# A helical minibinder on the surface of a folate-pathway kinase

The surface covered by this 79-residue minibinder consisted mainly of one helix, part of a second helix and the C-terminal tail of 2-amino-4-hydroxy-6-hydroxymethyldihydropteridine diphosphokinase from Gammaproteobacteria.

Target sequence: MAQVFVGIGSSINRTKNIQLGIIALQTTFGELAISPVYESEAVGFSGGNFYNLVVSFESQLTAKQIINTLKKIELQQGRPEKAIKFAPRTLDLDLLLHDQLIDNSLDIPRAEILRNAFVLQPLADIAPQLEHPTAQKTYRQLWHDFPKDQQKLWSIETLINC

Starting binder sequence: NRKERYKKLLKQLDKYSDRNSPYKEELKKAAEKFFNSDSPEAKSDLPFAAAKFFVFLSDNGISAKEIKEQLKKFRKLLQ

Predicted starting complex, target first:
């Protein structure tokens, strides 16, 4: 059994798409630990604000098997119900950690953990005492030392009923 | 026994017979494929169909506590 962490993000119909993603992950992998949800400002002209959170679960699957499963869930949730048209994807599911695995070909530990507040803060919320595999600091320490002035985010009231 | 688990899943869904929904029918179809085949497609379709149905239930007055209990029962039938 490995402890697995997955980043969840959405910028379109955010609450509903995050609910759908969480339930799909619960159905697939079992019970989840769920972080607070954070909102951050979009970068660029056409973006709305993003919601982000981190979930964790235990699994016997390999990191590659989990990545492949996450891609399938993203594709199914990103497809419009309608018409013959394809719509942009509305849900991002990213494997962040698989125990202490270091595998550069899979981008594990995911580089965004150390670069993006919208990954690090929710991760530090649910695993404050776990150490990053290469930085050898806890996520609490990493968040404390993180330069926050250039990445504004704020917690929001959770709307998740699972 | 896969046949028995499928019948139990159908009975679980019948608890919500007063909430007619295309998501329930989609979930029944995905479950039939899952329990009657080992296709990778059936395994990937079922969690999403379940998510749509359980979100529909939440939107239609089913409590978060009941949703959580029903998800646990549902997952157990898929093992």

Binder helices 3 and 4 lay across a hydrophobic strip formed by the target's L20, I23 and A24. Target K16 and Q19 marked one end, Q26, T27 and T28 the other, and Q76 and Q77 ran alongside. All structures and outcomes here came from computation, and no affinity was measured. Each candidate was compared with the reference, the best design up to that point, and every substitution named is in the binder.

## The two ends of the target helix

V55Q+D59E gave a poorer predicted binder. In the reference, V55 rested against target K16, Q19 and L20, while D59 formed a salt bridge with K16. The candidate could not be placed reliably on the target, so its contacts were unknown, and it was dropped.

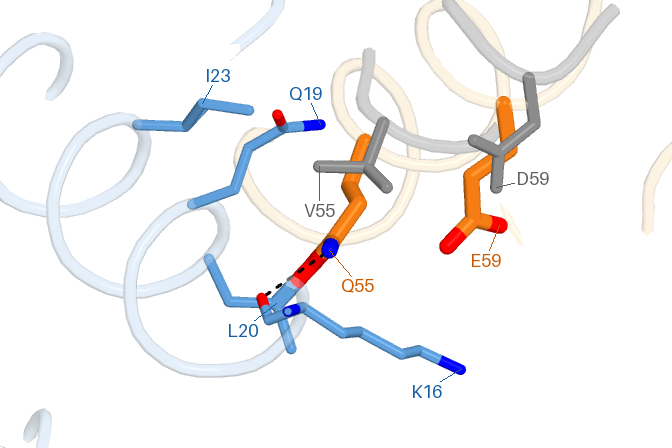
V55Q+D59E beside target K16, Q19, L20 and I23, with old side chains gray, new ones orange and target residues blue. Only one of the repeated predictions is pictured each time, with dashes for its possible hydrogen bonds; only those that persist from model to model count as bonds in the text.

With A50V+R75V, computed binding went up. A50 had only grazed target T27, whereas the larger valine packed against it. R75 had reached target Q26, T27 and G30; V75 kept only Q26, which binder L71 now also touched. Compact nonpolar groups may suit this end better than a long, charged one, although neither substitution was tested alone. This candidate became the reference.

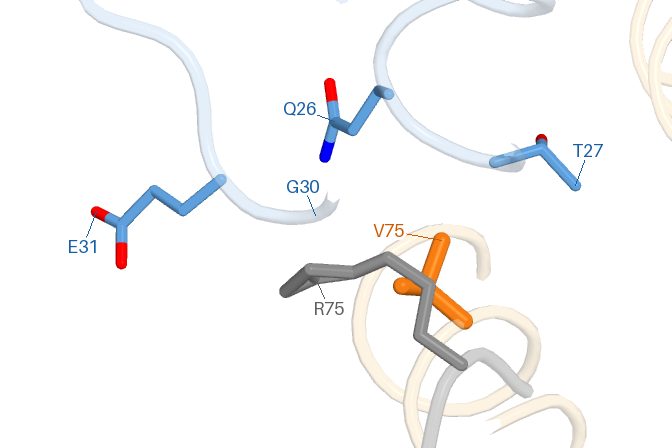
R75V with target Q26, T27, G30 and E31.

## The hydrophobic strip and its margins

A51V+S58N was predicted to destabilize the complex greatly. A51 had nestled among target L20, I23 and A24, and S58 had brushed Q19. No dependable binding mode emerged. A branched valine may have crowded the space that alanine filled, but the asparagine could also have contributed. Neither was kept.

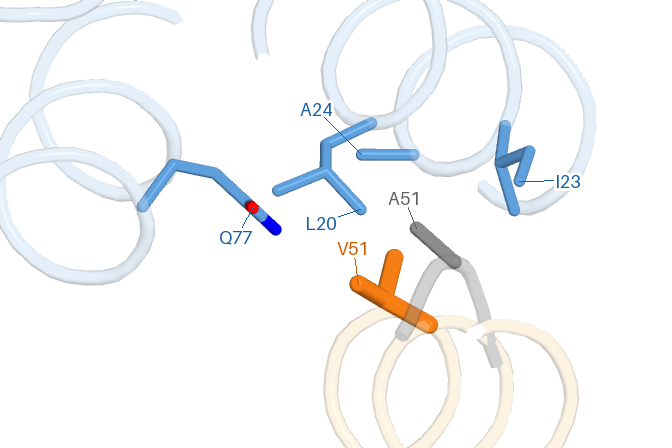
A51V with target L20, I23, A24 and Q77.

I67V+K68R left computed binding essentially unchanged. Position 67 had no lasting target contact with either side chain, and arginine lay against target C162 as lysine had, consistent with a conservative exchange. The reference stayed.

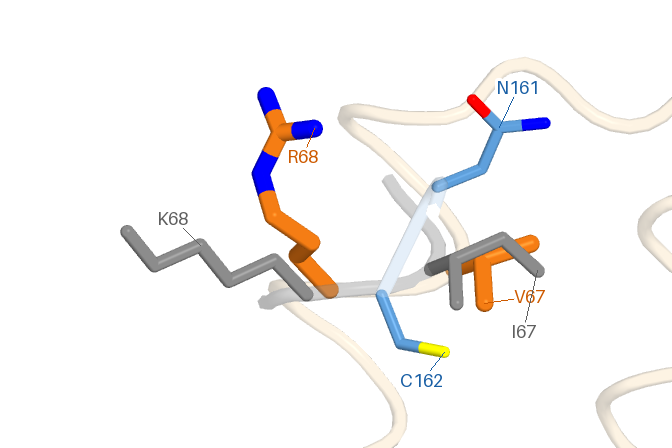
I67V+K68R near target N161 and C162.

D45N also made little predicted difference and was not adopted. Asparagine preserved the aspartate's hydrogen bond to target Q76, suggesting that this contact did not require a negative charge.

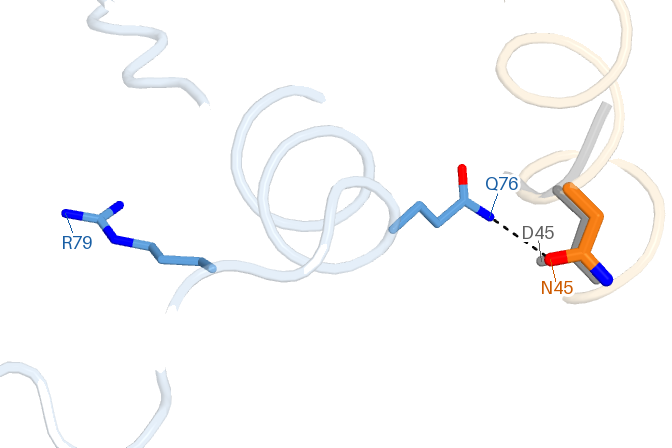
D45N with target Q76 and R79.

P40M+S58G produced a better predicted binder. Position 40 made no persistent target contact before or after, and glycine gave up the serine's faint touch on target Q19. No new contact accounted for the gain, which might reflect a change in how helix 3 settled. Both substitutions were carried forward.

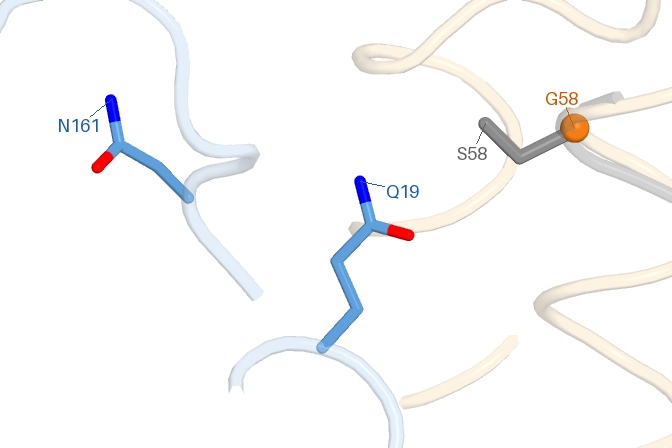
S58G near target Q19 and N161.

## The binder's first helix

Computed binding went down with N1S+Y6K, and the pair was discarded. Neither position engaged the target in either design, so the contacts offered no explanation. Losing an aromatic side chain from helix 1 could have affected the binder's own fold.

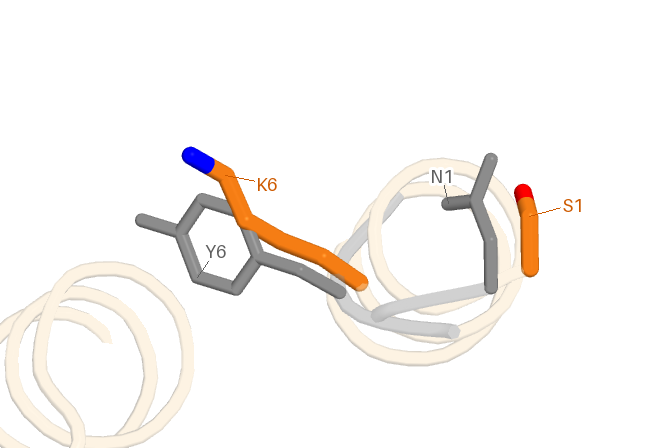
N1S+Y6K, with no target residue close enough to draw.

## The glutamine pair and helix 4

F48H was predicted to stabilize the complex. In the reference, phenylalanine touched target L20, Q76 and Q77; histidine kept the two glutamines and lost L20. A smaller, more polar ring plausibly suited these amide side chains, though no new hydrogen bond appeared. H48 joined the reference.

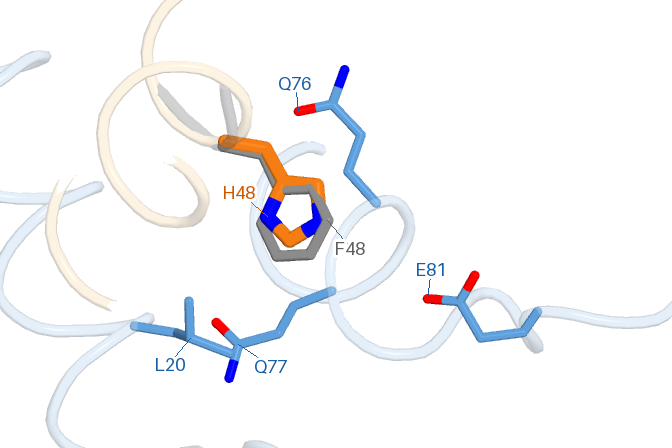
F48H with target L20, Q76, Q77 and E81.

L71A+L78I sent computed binding sharply down. L71 had covered target I23 and Q26, while L78 only skimmed T27. The candidate's position on the target was too uncertain to read contacts from. Shortening L71 probably removed useful hydrophobic packing, but its effect was not separated from that of L78I. Both leucines stayed.

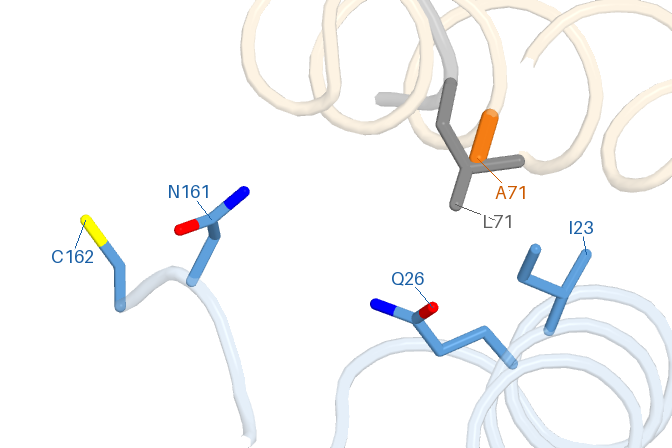
L71A with target I23, Q26, N161 and C162.

## Behind the binding face

For L13I+A31V, computed binding went up, making this the new reference. These positions, in helices 1 and 2, had no stable contact with the target before or after. The benefit was presumably indirect, perhaps through packing within the binder.

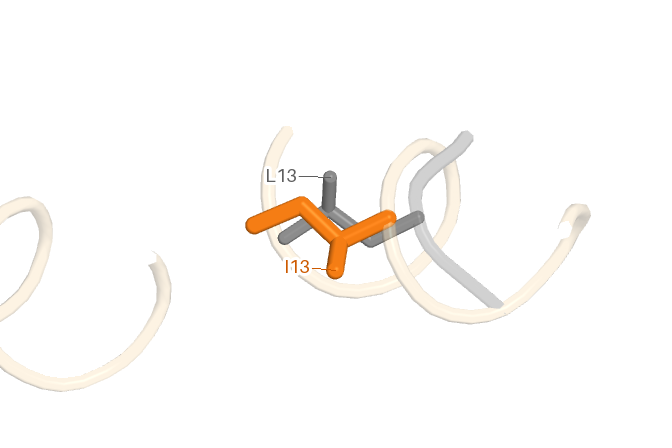
L13I, with no target residue near enough to be shown.

## Around target L20 and I23

H48Y+V55F was a far poorer predicted binder and was rejected. By now H48 touched only target Q77; tyrosine added Q76, and binder V75 gained G30. F55 kept target K16 and Q19 but lost the valine's contact with L20. The larger rings may have kept helix 3 from seating properly, though their effects could not be separated.

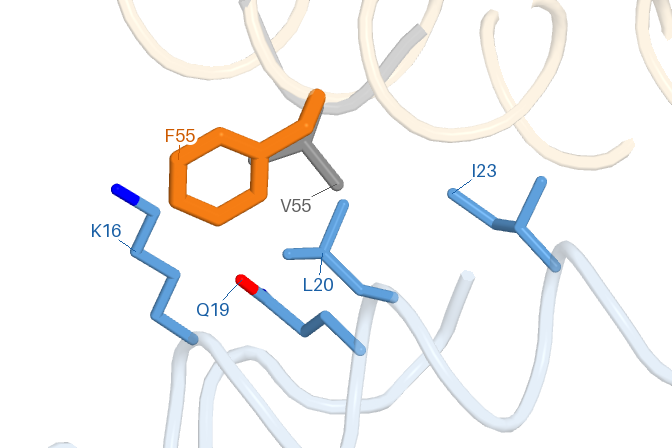
V55F with target K16, Q19, L20 and I23.

V55Q alone was predicted to destabilize the complex severely. Glutamine still lay against target K16 and L20 and added a hydrogen bond to the K16 backbone, but lost the packing on Q19. Burying a polar amide beside L20 probably cost more than that bond returned. V55 was retained.

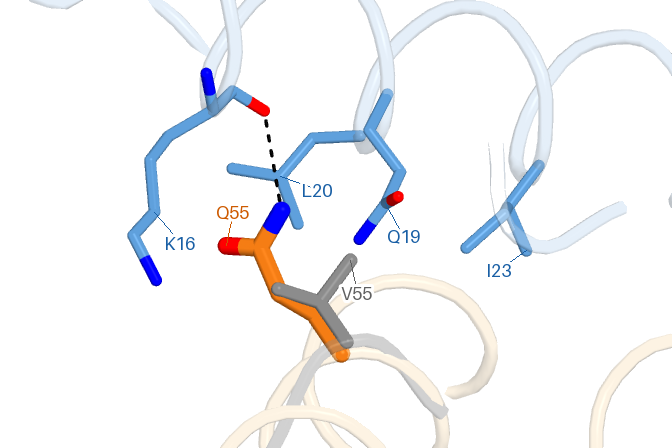
V55Q with target K16, Q19, L20 and I23.

## Helix 4 and the target's T27 end

N36A+L78V was about neutral for computed binding. Position 36 remained out of contact, and V78 grazed target T27 as leucine had. Binder Q79 gained a hydrogen bond to the T27 backbone while L71 lost target Q26, changes that may have offset each other. The reference was unchanged.

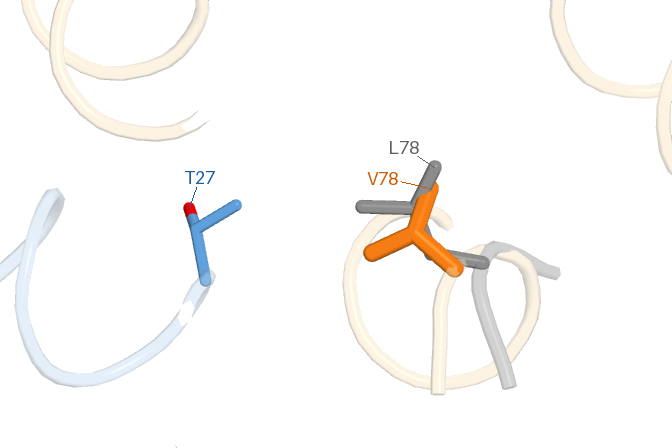
L78V beside target T27.

## Along the hydrophobic strip

With H48F+L71F, computed binding fell steeply. F48 again reached target L20 and Q76 as well as Q77, and F71 touched I23 and Q26 just as leucine had. Binder A51 gained target A24, while P47 lost T27, hinting at a shifted fit. The reversal at 48 undid an earlier predicted gain, and extra bulk at 71 may have added to the loss. The pair was set aside.

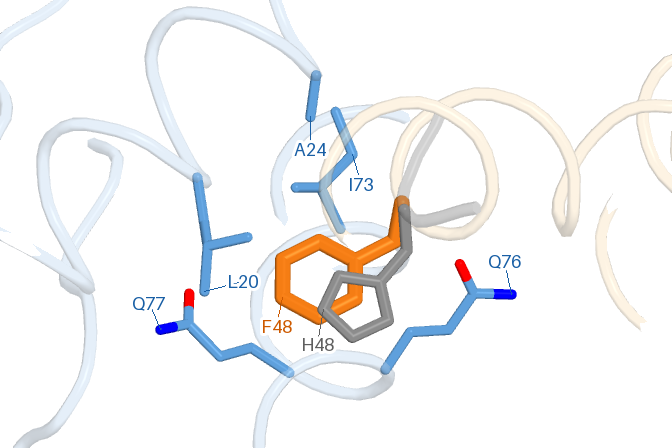
H48F with target L20, A24, I73, Q76 and Q77.

K52M+V55Q made a much poorer predicted binder and was not kept. Methionine packed against target L20, which lysine had scarcely reached, and binder L46 gained T27. Q55 touched target K16 and L20 and hydrogen-bonded to Q19 and the K16 backbone. These additions apparently could not make up for replacing the valine.

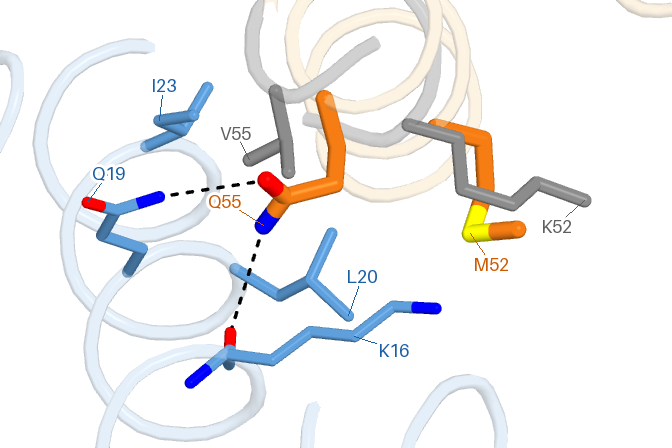
K52M+V55Q with target K16, Q19, L20 and I23.

## The whole interface

The best design carried L13I+A31V+P40M+F48H+A50V+S58G+R75V. It was a far better predicted binder than the start, and its interface was modelled with confidence.

Final binder sequence: NRKERYKKLLKQIDKYSDRNSPYKEELKKAVEKFFNSDSMEAKSDLPHAVAKFFVFLGDNGISAKEIKEQLKKFVKLLQ

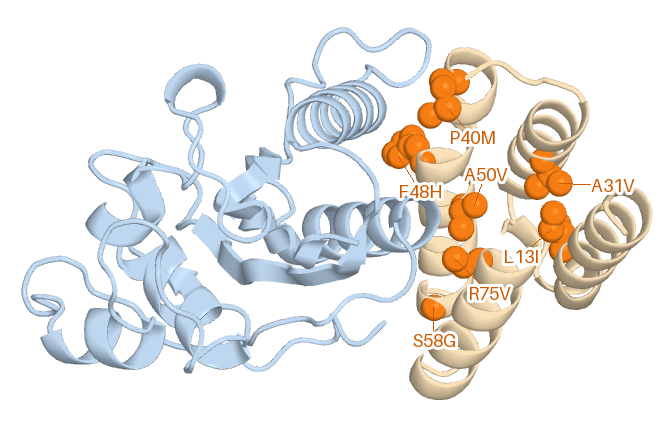
The final complex, with the target pale blue, the binder pale orange and side chains that differ from the start as orange spheres.

The predictions favored closely fitting aliphatic side chains along the target helix: binder A51 over L20 and I23, V55 against K16, Q19 and L20, and L71 over I23 and Q26. The support was firmest for V55, the only one of the three replaced on its own. At the other end from K16, binder P47 covered target A24 and T27, and valines at 50 and 75, introduced together, met T27 and Q26.

At the margins, the predictions favored histidine over phenylalanine at binder position 48, beside target Q77. They accepted aspartate or asparagine at 45 to hydrogen-bond with target Q76, and lysine or arginine at 68 against C162. Binder D59 kept its salt bridge to target K16, though its value was never isolated.

The clearest thing to avoid was glutamine at 55, even when it added hydrogen bonds. Pairs that enlarged 51, put an aromatic ring at 55, or shrank or enlarged 71 also fared much worse in the predictions, which overall favored a snug fit on the hydrophobic strip over simply adding contacts.